Reshaping a minibinder for an SDR family oxidoreductase

The target is an oxidoreductase of the short-chain dehydrogenase/reductase (SDR) family, from Actinomycetes. The binding site lies mostly near its C-terminus, where a beta strand with an available edge runs beside a partly hydrophobic helix, with several arginines around them.

Target sequence: MSQTITAERTALVTGATGVIGSAIVRGLVADGIRTALIARNARHLERLEHSLDAPHLTLRLRADVAEPFDLLESRDAIRDRFGSDPDLLVVAAGILRTAPFRAAAPADWNAMIRTNLQGALHTVQTFTEGLVSAAASARPADLVLIGAAHARQRSQTYAVFSSLAAAIEQLSRHLRTELGPRGVRVHHLAPQFIESDSPSSRERAEPASSEPASSEPRVWDRRSPGPQRTAELVRFAISLPHRANLAEAVLRIGDG

Starting sequence of the 84-residue minibinder: GKKFTIELKLKDYDDEDGDDDPDNPYGYPLTLTITIEDDDDDEEIIELTIDQDPGVSVPLADFLKSLGVKVELDEEKNTIKVLN

Folding the sequences together gives this model.
């Protein structure tokens, strides 16, 4: 019989190959947490999984979060591989595309709506039963919604992205009200992305379907509160006593 | 070297103590603001809102340590002393 009382955790991370998602994945796997990696690009998933060098802890799942059938198949695969539903759900899939509103292309905001909002709704709805079941068994149950500090800021070129970030923020509050009494903690983490100094903001705006170029990965430079701080906040949030909820964490650059 | 400024605020100090949030029976939310200034005077700000529970001090001390803050935790008194 094991000496540990710590429940074995199973996590799912959408947007796992993105800047934020991969930092979170690395922290969770380093903590020994079994982690399902959802992203659209199979080569990026394979590369991430190999870099983790922990094949007994990872499961790569090629899926589009905006396609509910893909998420149902992912749930089945997680149950088959790990024997349980996730008890930690990290919703980090998203894209960022900016333009002054008068010049914005509807295809760009359709892509953002599809991934950042519809994908989040489908992901939460598909995996909520597993979270409630974990909590009913006195195990930790955590939902992490990755938003953006832009939800609370007004700036040029971010109208649609910021509106969607605000929708995720509000969704987190309502889900906390509904799921909190069931023992599920709901965390809204809102990093700030630096666009004016980073040519790679378009690269982060492309979901896992695009190939990275060797000069593209500056969206998470050291001036961004960035992916590593977000990963640290996830680890902080899940380490809280189960009756304590990190409701929100906002990471921003000063002068705000 | 990094410099840390840590500010703790309780929501709405002008209200009477003991006003309970129906969704948080342990009290009202804790707001923590951490300002990190590097050698170039660039700032990073982390704002946390925690529905408070006894026992938050240990994970909070661990999080502060992960940022590079030196802390001394007294679990019996539920206090964190910043040593930087």
């Amino acid at each position: 019989m094991s000496q540990t009382i710590t429940a074995e955790r199973t996590a799912l991370v959408t947007g796992a190959t993105g800047v934020i998602g991969s930092a979170i994945v690395r922290g969770l796997v380093a903590d020994g947490i079994r982690t399902a990696l959802i992203a659209r690009n199979a080569r990026h998933l394979e590369r991430l999984e190999h870099s983790l060098d922990a094949p007994h802890l990872t499961l790569r799942l090629r899926a589009d979060v905006a396609e509910p059938f893909d998420l149902l198949e992912s749930r089945d695969a997680i149950r088959d591989r790990f024997g349980s539903d996730p008890d930690l759900l990290v919703v980090a899939a998203g894209i960022l595309r900016t333009a002054p509103f008068r010049a914005a292309a509807p295809a760009d905001w359709n892509a953002m709506i599809r991934t950042n909002l519809q994908g989040a709704l489908h992901t939460v709805q598909t995996f909520t039963e597993g979270l409630v079941s974990a909590a009913a068994s006195a195990r930790p149950a955590d939902l992490v919604l990755i938003g953006a500090a832009h939800a609370r800021q007004r700036s040029q070129t971010y109208a649609v992205f910021s509106s969607l970030a605000a929708a995720i923020e509000q969704l987190s509050r309502h889900l906390r009200t509904e799921l909190g009494p069931r023992g599920v903690r709901v965390h809204h983490l809102a990093p700030q992305f630096i666009e004016s100094d980073s040519p790679s903001s378009r690269e982060r705006a492309e979901p896992a379907s695009s190939e990275p170029a060797s000069s593209e990965p500056r969206v998470w430079d050291r001036r961004s509160p960035g992916p590593q701080r977000t990963a640290e906040l996830v680890r902080f949030a899940i380490s809280l006593p189960h009756r304590a909820n990190l409701a929100e964490a906002v990471l921003r650059i000063g002068d705000g | 070297g990094k410099k840390f400024t840590i500010e703790l605020k309780l929501k709405d100090y002008d209200d009477e103590d003991g006003d309970d949030d129906p969704d948080n029976p342990y009290g009202y939310p804790l707001t923590l603001t951490i300002t990190i200034e590097d050698d170039d005077d660039d700032e990073e700000i982390i704002e946390l809102t925690i529905d408070q529970d006894p026992g938050v001090s240990v994970p909070l001390a661990d999080f502060l340590k992960s940022l590079g803050v030196k802390v001394e935790l007294d679990e019996e008194k539920n206090t964190i002393k910043v040593l930087n």

All structures and binding outcomes here are computed predictions about the interface, and none has been checked by experiment.

At the start, the binder's third strand pairs with the target backbone between Asn245 and Gly254. The binder's second helix lies against target Arg229, Glu232, Leu233, Phe236, Ser239 and Leu240, while its loops reach target Arg243 and Ala244. Each variant mutates the best binder so far, called the incumbent, and is compared with it.

1. Pro25Gln raises predicted affinity. The proline in this binder loop only grazes target Arg243, whereas the glutamine rests against target Pro181. A longer side chain and a less constrained backbone may let the loop settle onto this edge of the site. The variant becomes the incumbent.

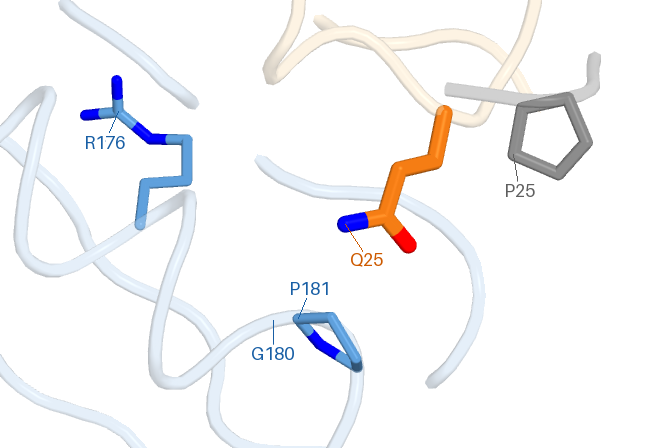
Pro25Gln near target Arg176, Gly180 and Pro181, with the old binder laid onto the new pose, the old side chain gray, the new one orange and target residues blue. In every panel, a dashed line is a polar contact in that particular model; the text counts only contacts that most of the models share.

2. Glu47Gln + Ile50Thr + Pro59Met is a far poorer predicted binder and is dropped. In the incumbent's third strand, Glu47 forms a salt bridge with target Arg252 and Ile50 touches target Phe236. Pro59, in the second helix, meets target Phe236, Ser239 and Leu240. The variant cannot be placed reliably on the target, so its contacts cannot show which mutation is responsible.

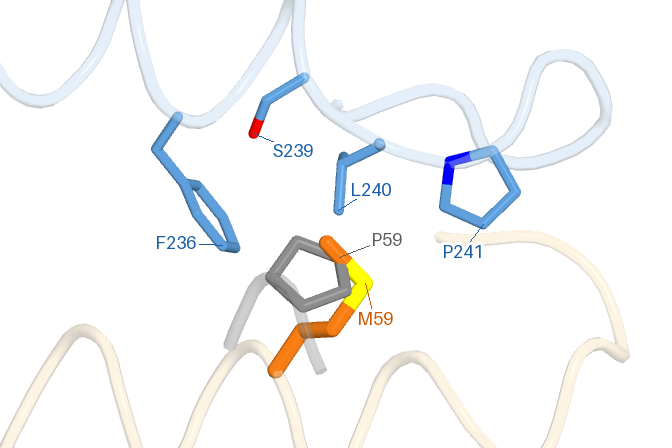
Pro59Met with target Phe236, Ser239, Leu240 and Pro241.

3. Pro59Val leaves predicted affinity about the same. Valine touches target Phe236, Ser239 and Leu240 just as proline does, suggesting that another compact, nonpolar side chain can fill this space. The incumbent keeps its proline.

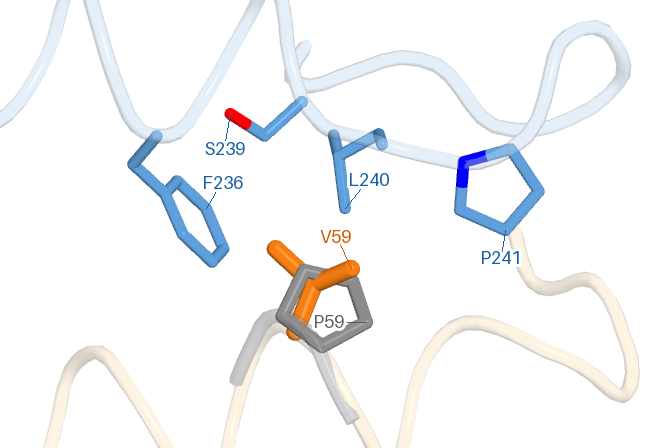
Pro59Val beside target Phe236, Ser239, Leu240 and Pro241.

4. With Gly55Phe, predicted affinity is essentially unchanged. This binder loop position only brushes target Pro241 with either residue, so the large ring apparently finds little to bury itself against. Glycine stays.

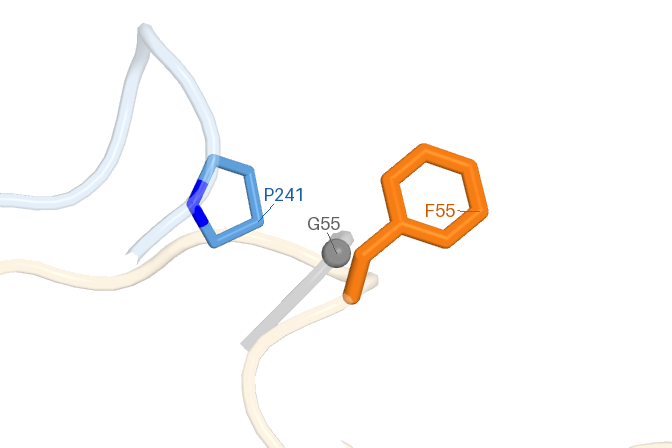
Gly55Phe near target Pro241.

5. Thr49Lys is predicted to bind more tightly. This strand position keeps its backbone hydrogen bonds to target Ala247 and Glu248, and the lysine now lies along Glu248 and forms a salt bridge with it. Pairing opposite charges across the strands plausibly helps. Elsewhere, binder Ile50 gains contact with target Leu246 while some loop contacts come and go. Lys49 is carried forward.

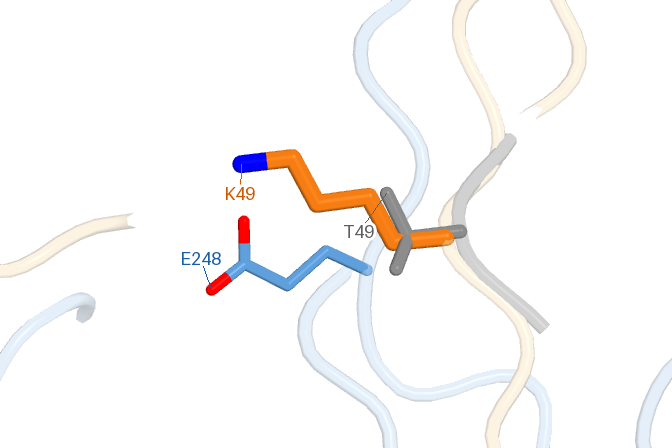
Thr49Lys beside target Glu248.

6. Gln52Lys + Pro54Val is a better predicted binder. At the end of the binder strand, Lys52 touches target Ala244 as glutamine did. In the following loop, Val54 reaches target Pro241 and Arg243, where proline had no lasting contact. That added nonpolar contact is a plausible explanation, although neither mutation is tested alone. Both join the incumbent.

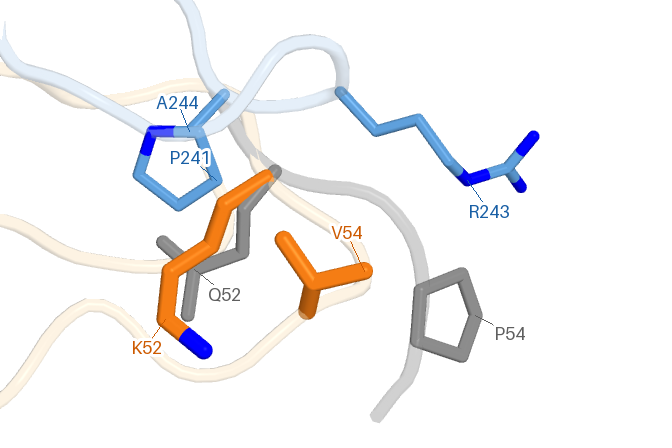
Gln52Lys + Pro54Val with target Pro241, Arg243 and Ala244.

7. Asp51Phe + Pro59Phe makes little difference to predicted affinity. In the binder strand, Phe51 preserves the backbone hydrogen bond to target Asn245 and adds contact with target Arg176 and Ala247. In the helix, Phe59 trades target Phe236 for Pro241. A gain at one position may be cancelling a loss at the other. The incumbent stands.

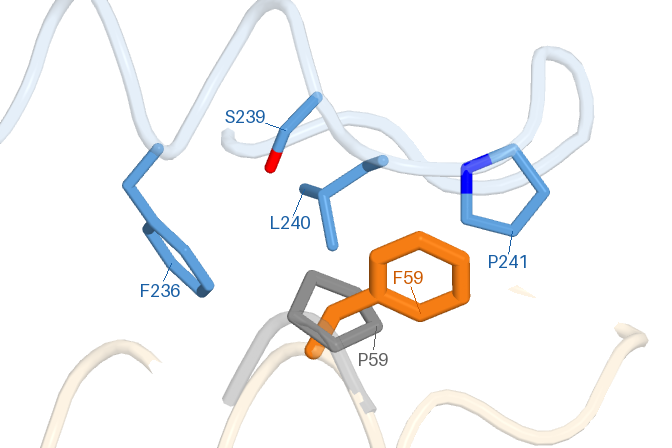
Pro59Phe with target Phe236, Ser239, Leu240 and Pro241.

8. Predicted affinity for Tyr26Phe + Glu47Arg is far lower, and the pair is discarded. In the incumbent, loop residue Tyr26 touches target Arg173, and Glu47 makes a backbone hydrogen bond to target Val250. An arginine at position 47 might repel nearby target Arg252, but the variant has no dependable modelled placement, and the lost tyrosine hydroxyl could also matter.

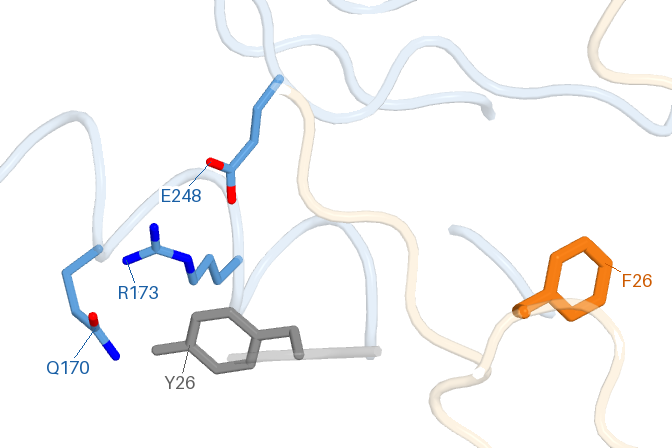
Tyr26Phe near target Gln170, Arg173 and Glu248, with the variant laid onto the earlier design's pose.

9. Lys52Ser + Pro59Leu + Leu67Ala is predicted to bind much more weakly. Ser52 still touches target Ala244, but Leu59 meets target Pro241 in place of Phe236, Ser239 and Leu240. Farther along the binder helix, Ala67 scarcely reaches target Arg229, which leucine lay against. The helix probably loses support at both positions, though the three effects cannot be separated. None is kept.

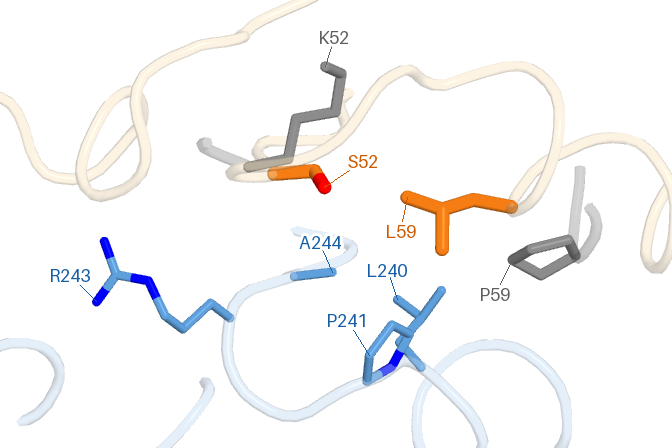
Lys52Ser + Pro59Leu near target Leu240, Pro241, Arg243 and Ala244, with the old binder laid onto the new pose.

10. With Ile50Thr alone, predicted affinity falls sharply. The isoleucine sits against target Phe236 and Leu246, linking the target's helix and strand. Threonine holds no consistent contact, and the binder adopts a different pose. A smaller, polar side chain seems poorly suited to this hydrophobic spot, which may also help explain variant 2. Ile50 stays.

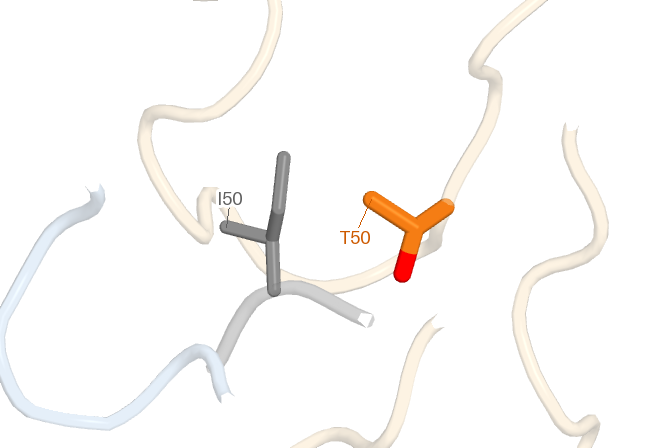
Ile50Thr, with the old binder laid onto the new pose and no target residue close enough to draw.

11. Glu47Pro is expected to hurt binding badly. The backbone hydrogen bond to target Val250 disappears and the binder sits differently. Proline has no amide hydrogen to donate and fits poorly within a beta strand, so it likely disrupts the pairing. The incumbent retains Glu47.

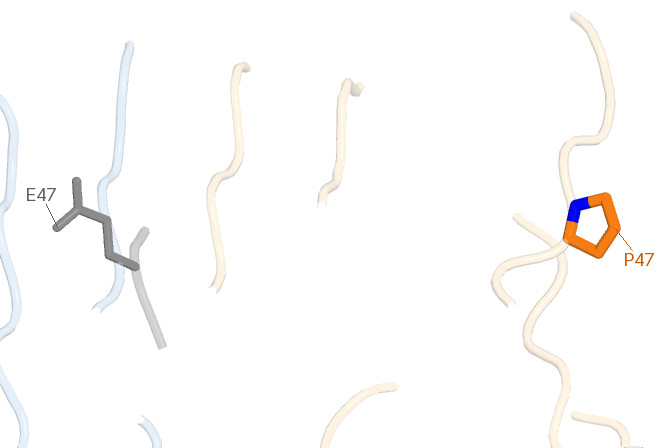
Glu47Pro, with the old binder laid onto the new pose and no target residue within drawing range.

12. Predicted affinity for Thr5Ile + Gly18Val + Asp51Phe is higher. Positions 5 and 18, in the binder's first strand and first helix, have no sustained target contact before or after. Phe51 again adds target Arg176 and Ala247 to its backbone bond with Asn245, and an aromatic ring can lie favorably against arginine. Binder Asp23 also gains a salt bridge to target Arg176, while binder Tyr26 and Tyr28 lose contacts. Phe51 is the most visible explanation, but the other mutations could act through the fold. All three are carried forward.

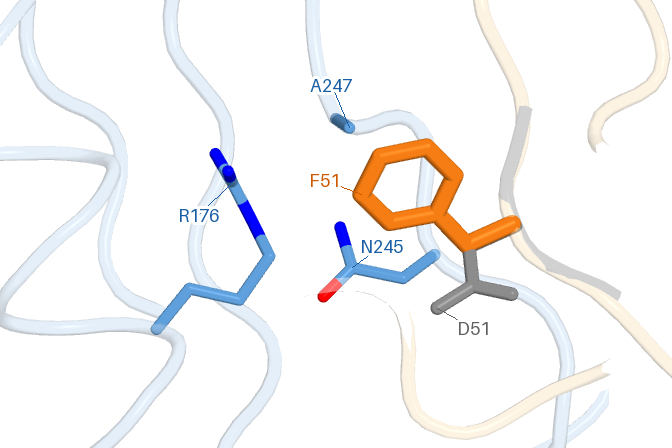
Asp51Phe with target Arg176, Asn245 and Ala247.

13. Pro59Phe on its own lowers predicted affinity and is not kept. The ring touches target Ser239, Leu240 and Pro241 but gives up proline's contact with Phe236, and binder Phe51 loses target Arg176. The extra bulk may shift how the binder sits, which fits the idea of cancelling effects in variant 7.

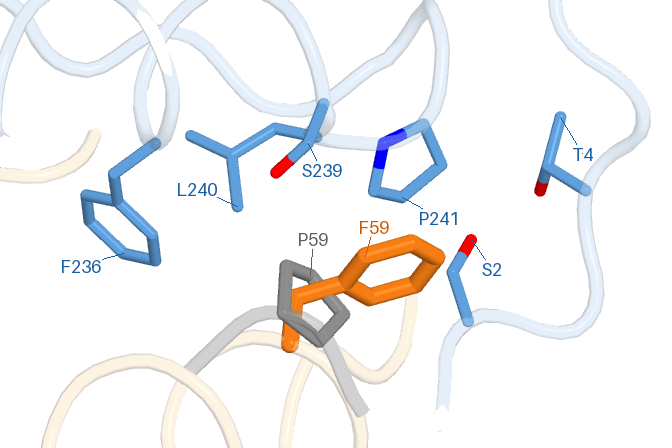
Pro59Phe with target residues including Phe236, Ser239, Leu240 and Pro241.

14. Glu47Gln is predicted to bind about as tightly as the incumbent. The backbone bond to target Val250 survives, and a hydrogen bond replaces the salt bridge to target Arg252, although binder Ile45 loses contact with that arginine. The negative charge seems dispensable when a polar side chain and the strand pairing remain. Glu47 is retained.

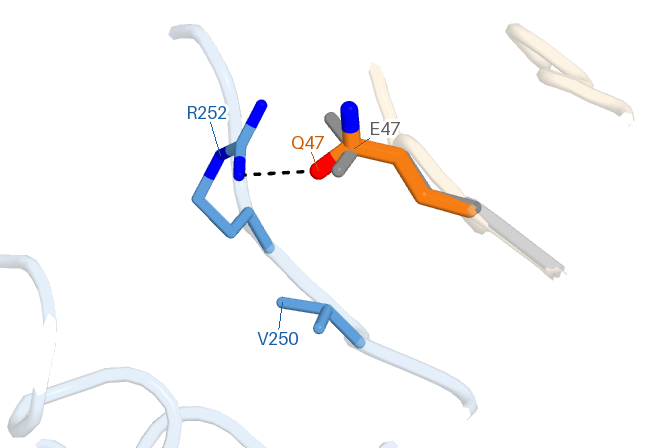
Glu47Gln beside target Val250 and Arg252.

15. Leu32Val + Pro59Phe is a poorer predicted binder. Position 32, in the binder's second strand, makes no regular target contact with either side chain. Phe59 again exchanges target Phe236 for Pro241, and binder Leu60 loses Phe236 too. The result resembles Pro59Phe alone, with no sign of rescue by Val32, and both mutations are dropped.

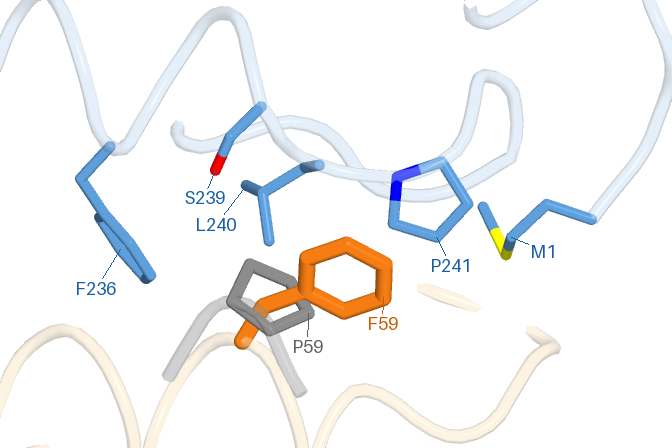
Pro59Phe with target Met1, Phe236, Ser239, Leu240 and Pro241.

16. With Leu8Gln + Pro59Phe + Ser66Ala, predicted affinity falls steeply. Here Phe59 keeps target Phe236 and Leu240 but loses Ser239. In the same helix, Ala66 meets target Phe236, where serine only skimmed Arg229 and Glu232. These contacts do not explain so large a fall. Gln8, in the first strand and off the interface, may disturb the binder's fold, and binder Lys49 now approaches the like-charged target Arg173. The incumbent is unchanged.

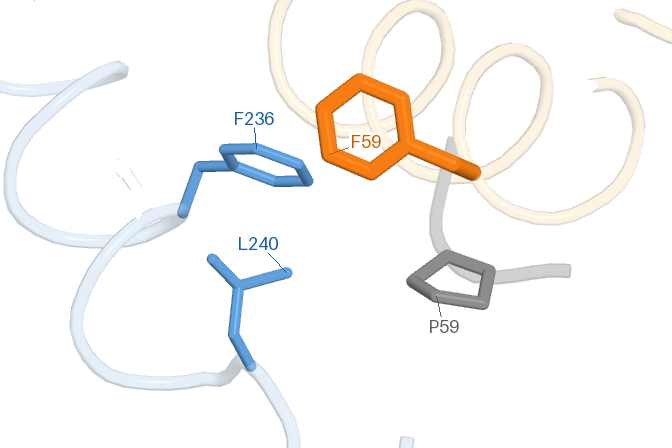
Pro59Phe near target Phe236 and Leu240, with the old binder laid onto the new pose.

17. Asp23Leu + Phe51Ala + Val54Leu is predicted to bind far more weakly. Replacing loop residue Asp23 removes its contacts with target Arg173, Arg176 and Thr177, including the salt bridge. Ala51 keeps the backbone bond but cannot reach target Arg176 or Ala247, and Leu54 loses target Pro241 and only grazes Arg243. Each loss may contribute, and the variant is set aside.

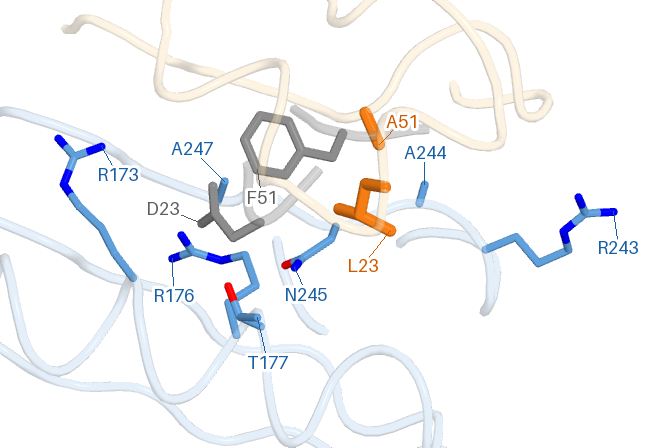
Asp23Leu + Phe51Ala with target residues including Arg173, Arg176, Thr177, Asn245 and Ala247.

18. Leu60Ile is expected to hurt binding. Both side chains touch target Phe236 from the second helix, but neighboring binder Pro59 loses target Ser239. Isoleucine branches closer to the backbone and is less favorable in helices, so it may alter the local fit. Leu60 stays.

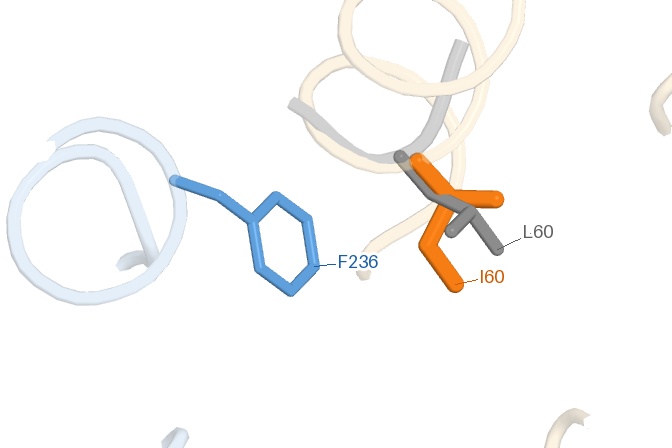
Leu60Ile beside target Phe236.

The best design overall is variant 12, which carries Thr5Ile + Gly18Val + Pro25Gln + Thr49Lys + Asp51Phe + Gln52Lys + Pro54Val. It is a far better predicted binder than the starting design, and its interface is modelled with confidence.

Final sequence: GKKFIIELKLKDYDDEDVDDDPDNQYGYPLTLTITIEDDDDDEEIIELKIFKDVGVSVPLADFLKSLGVKVELDEEKNTIKVLN

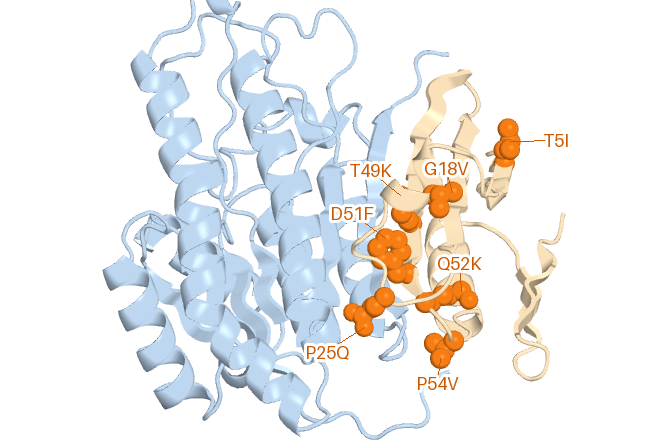
The final complex, with the target pale blue, the binder pale orange and side chains that differ from the start as orange spheres.

For this target, the predictions favor a binder strand, here residues 43 to 52, that pairs with the target's strand edge. Along it they favor hydrophobic Ile50 against target Phe236 and Leu246, glutamate or glutamine at position 47 facing target Arg252, and lysine at 49 opposite target Glu248, although that salt bridge does not persist in the final model. The binder helix covers target Phe236 with a compact proline or valine at 59, leucine at 60 and the untested Phe63.

Around this core, the predictions favor glutamine at binder position 25, near target Gly180 and Pro181. With less certainty, because they change only alongside other residues, they favor aromatic Phe51 and acidic Asp23 at target Arg176, and Val54 at target Pro241 and Arg243. In the binder, they argue against proline in the middle of the pairing strand, polar threonine at 50, a bulky ring at 59, isoleucine at 60 and, more tentatively, a positive charge at 47.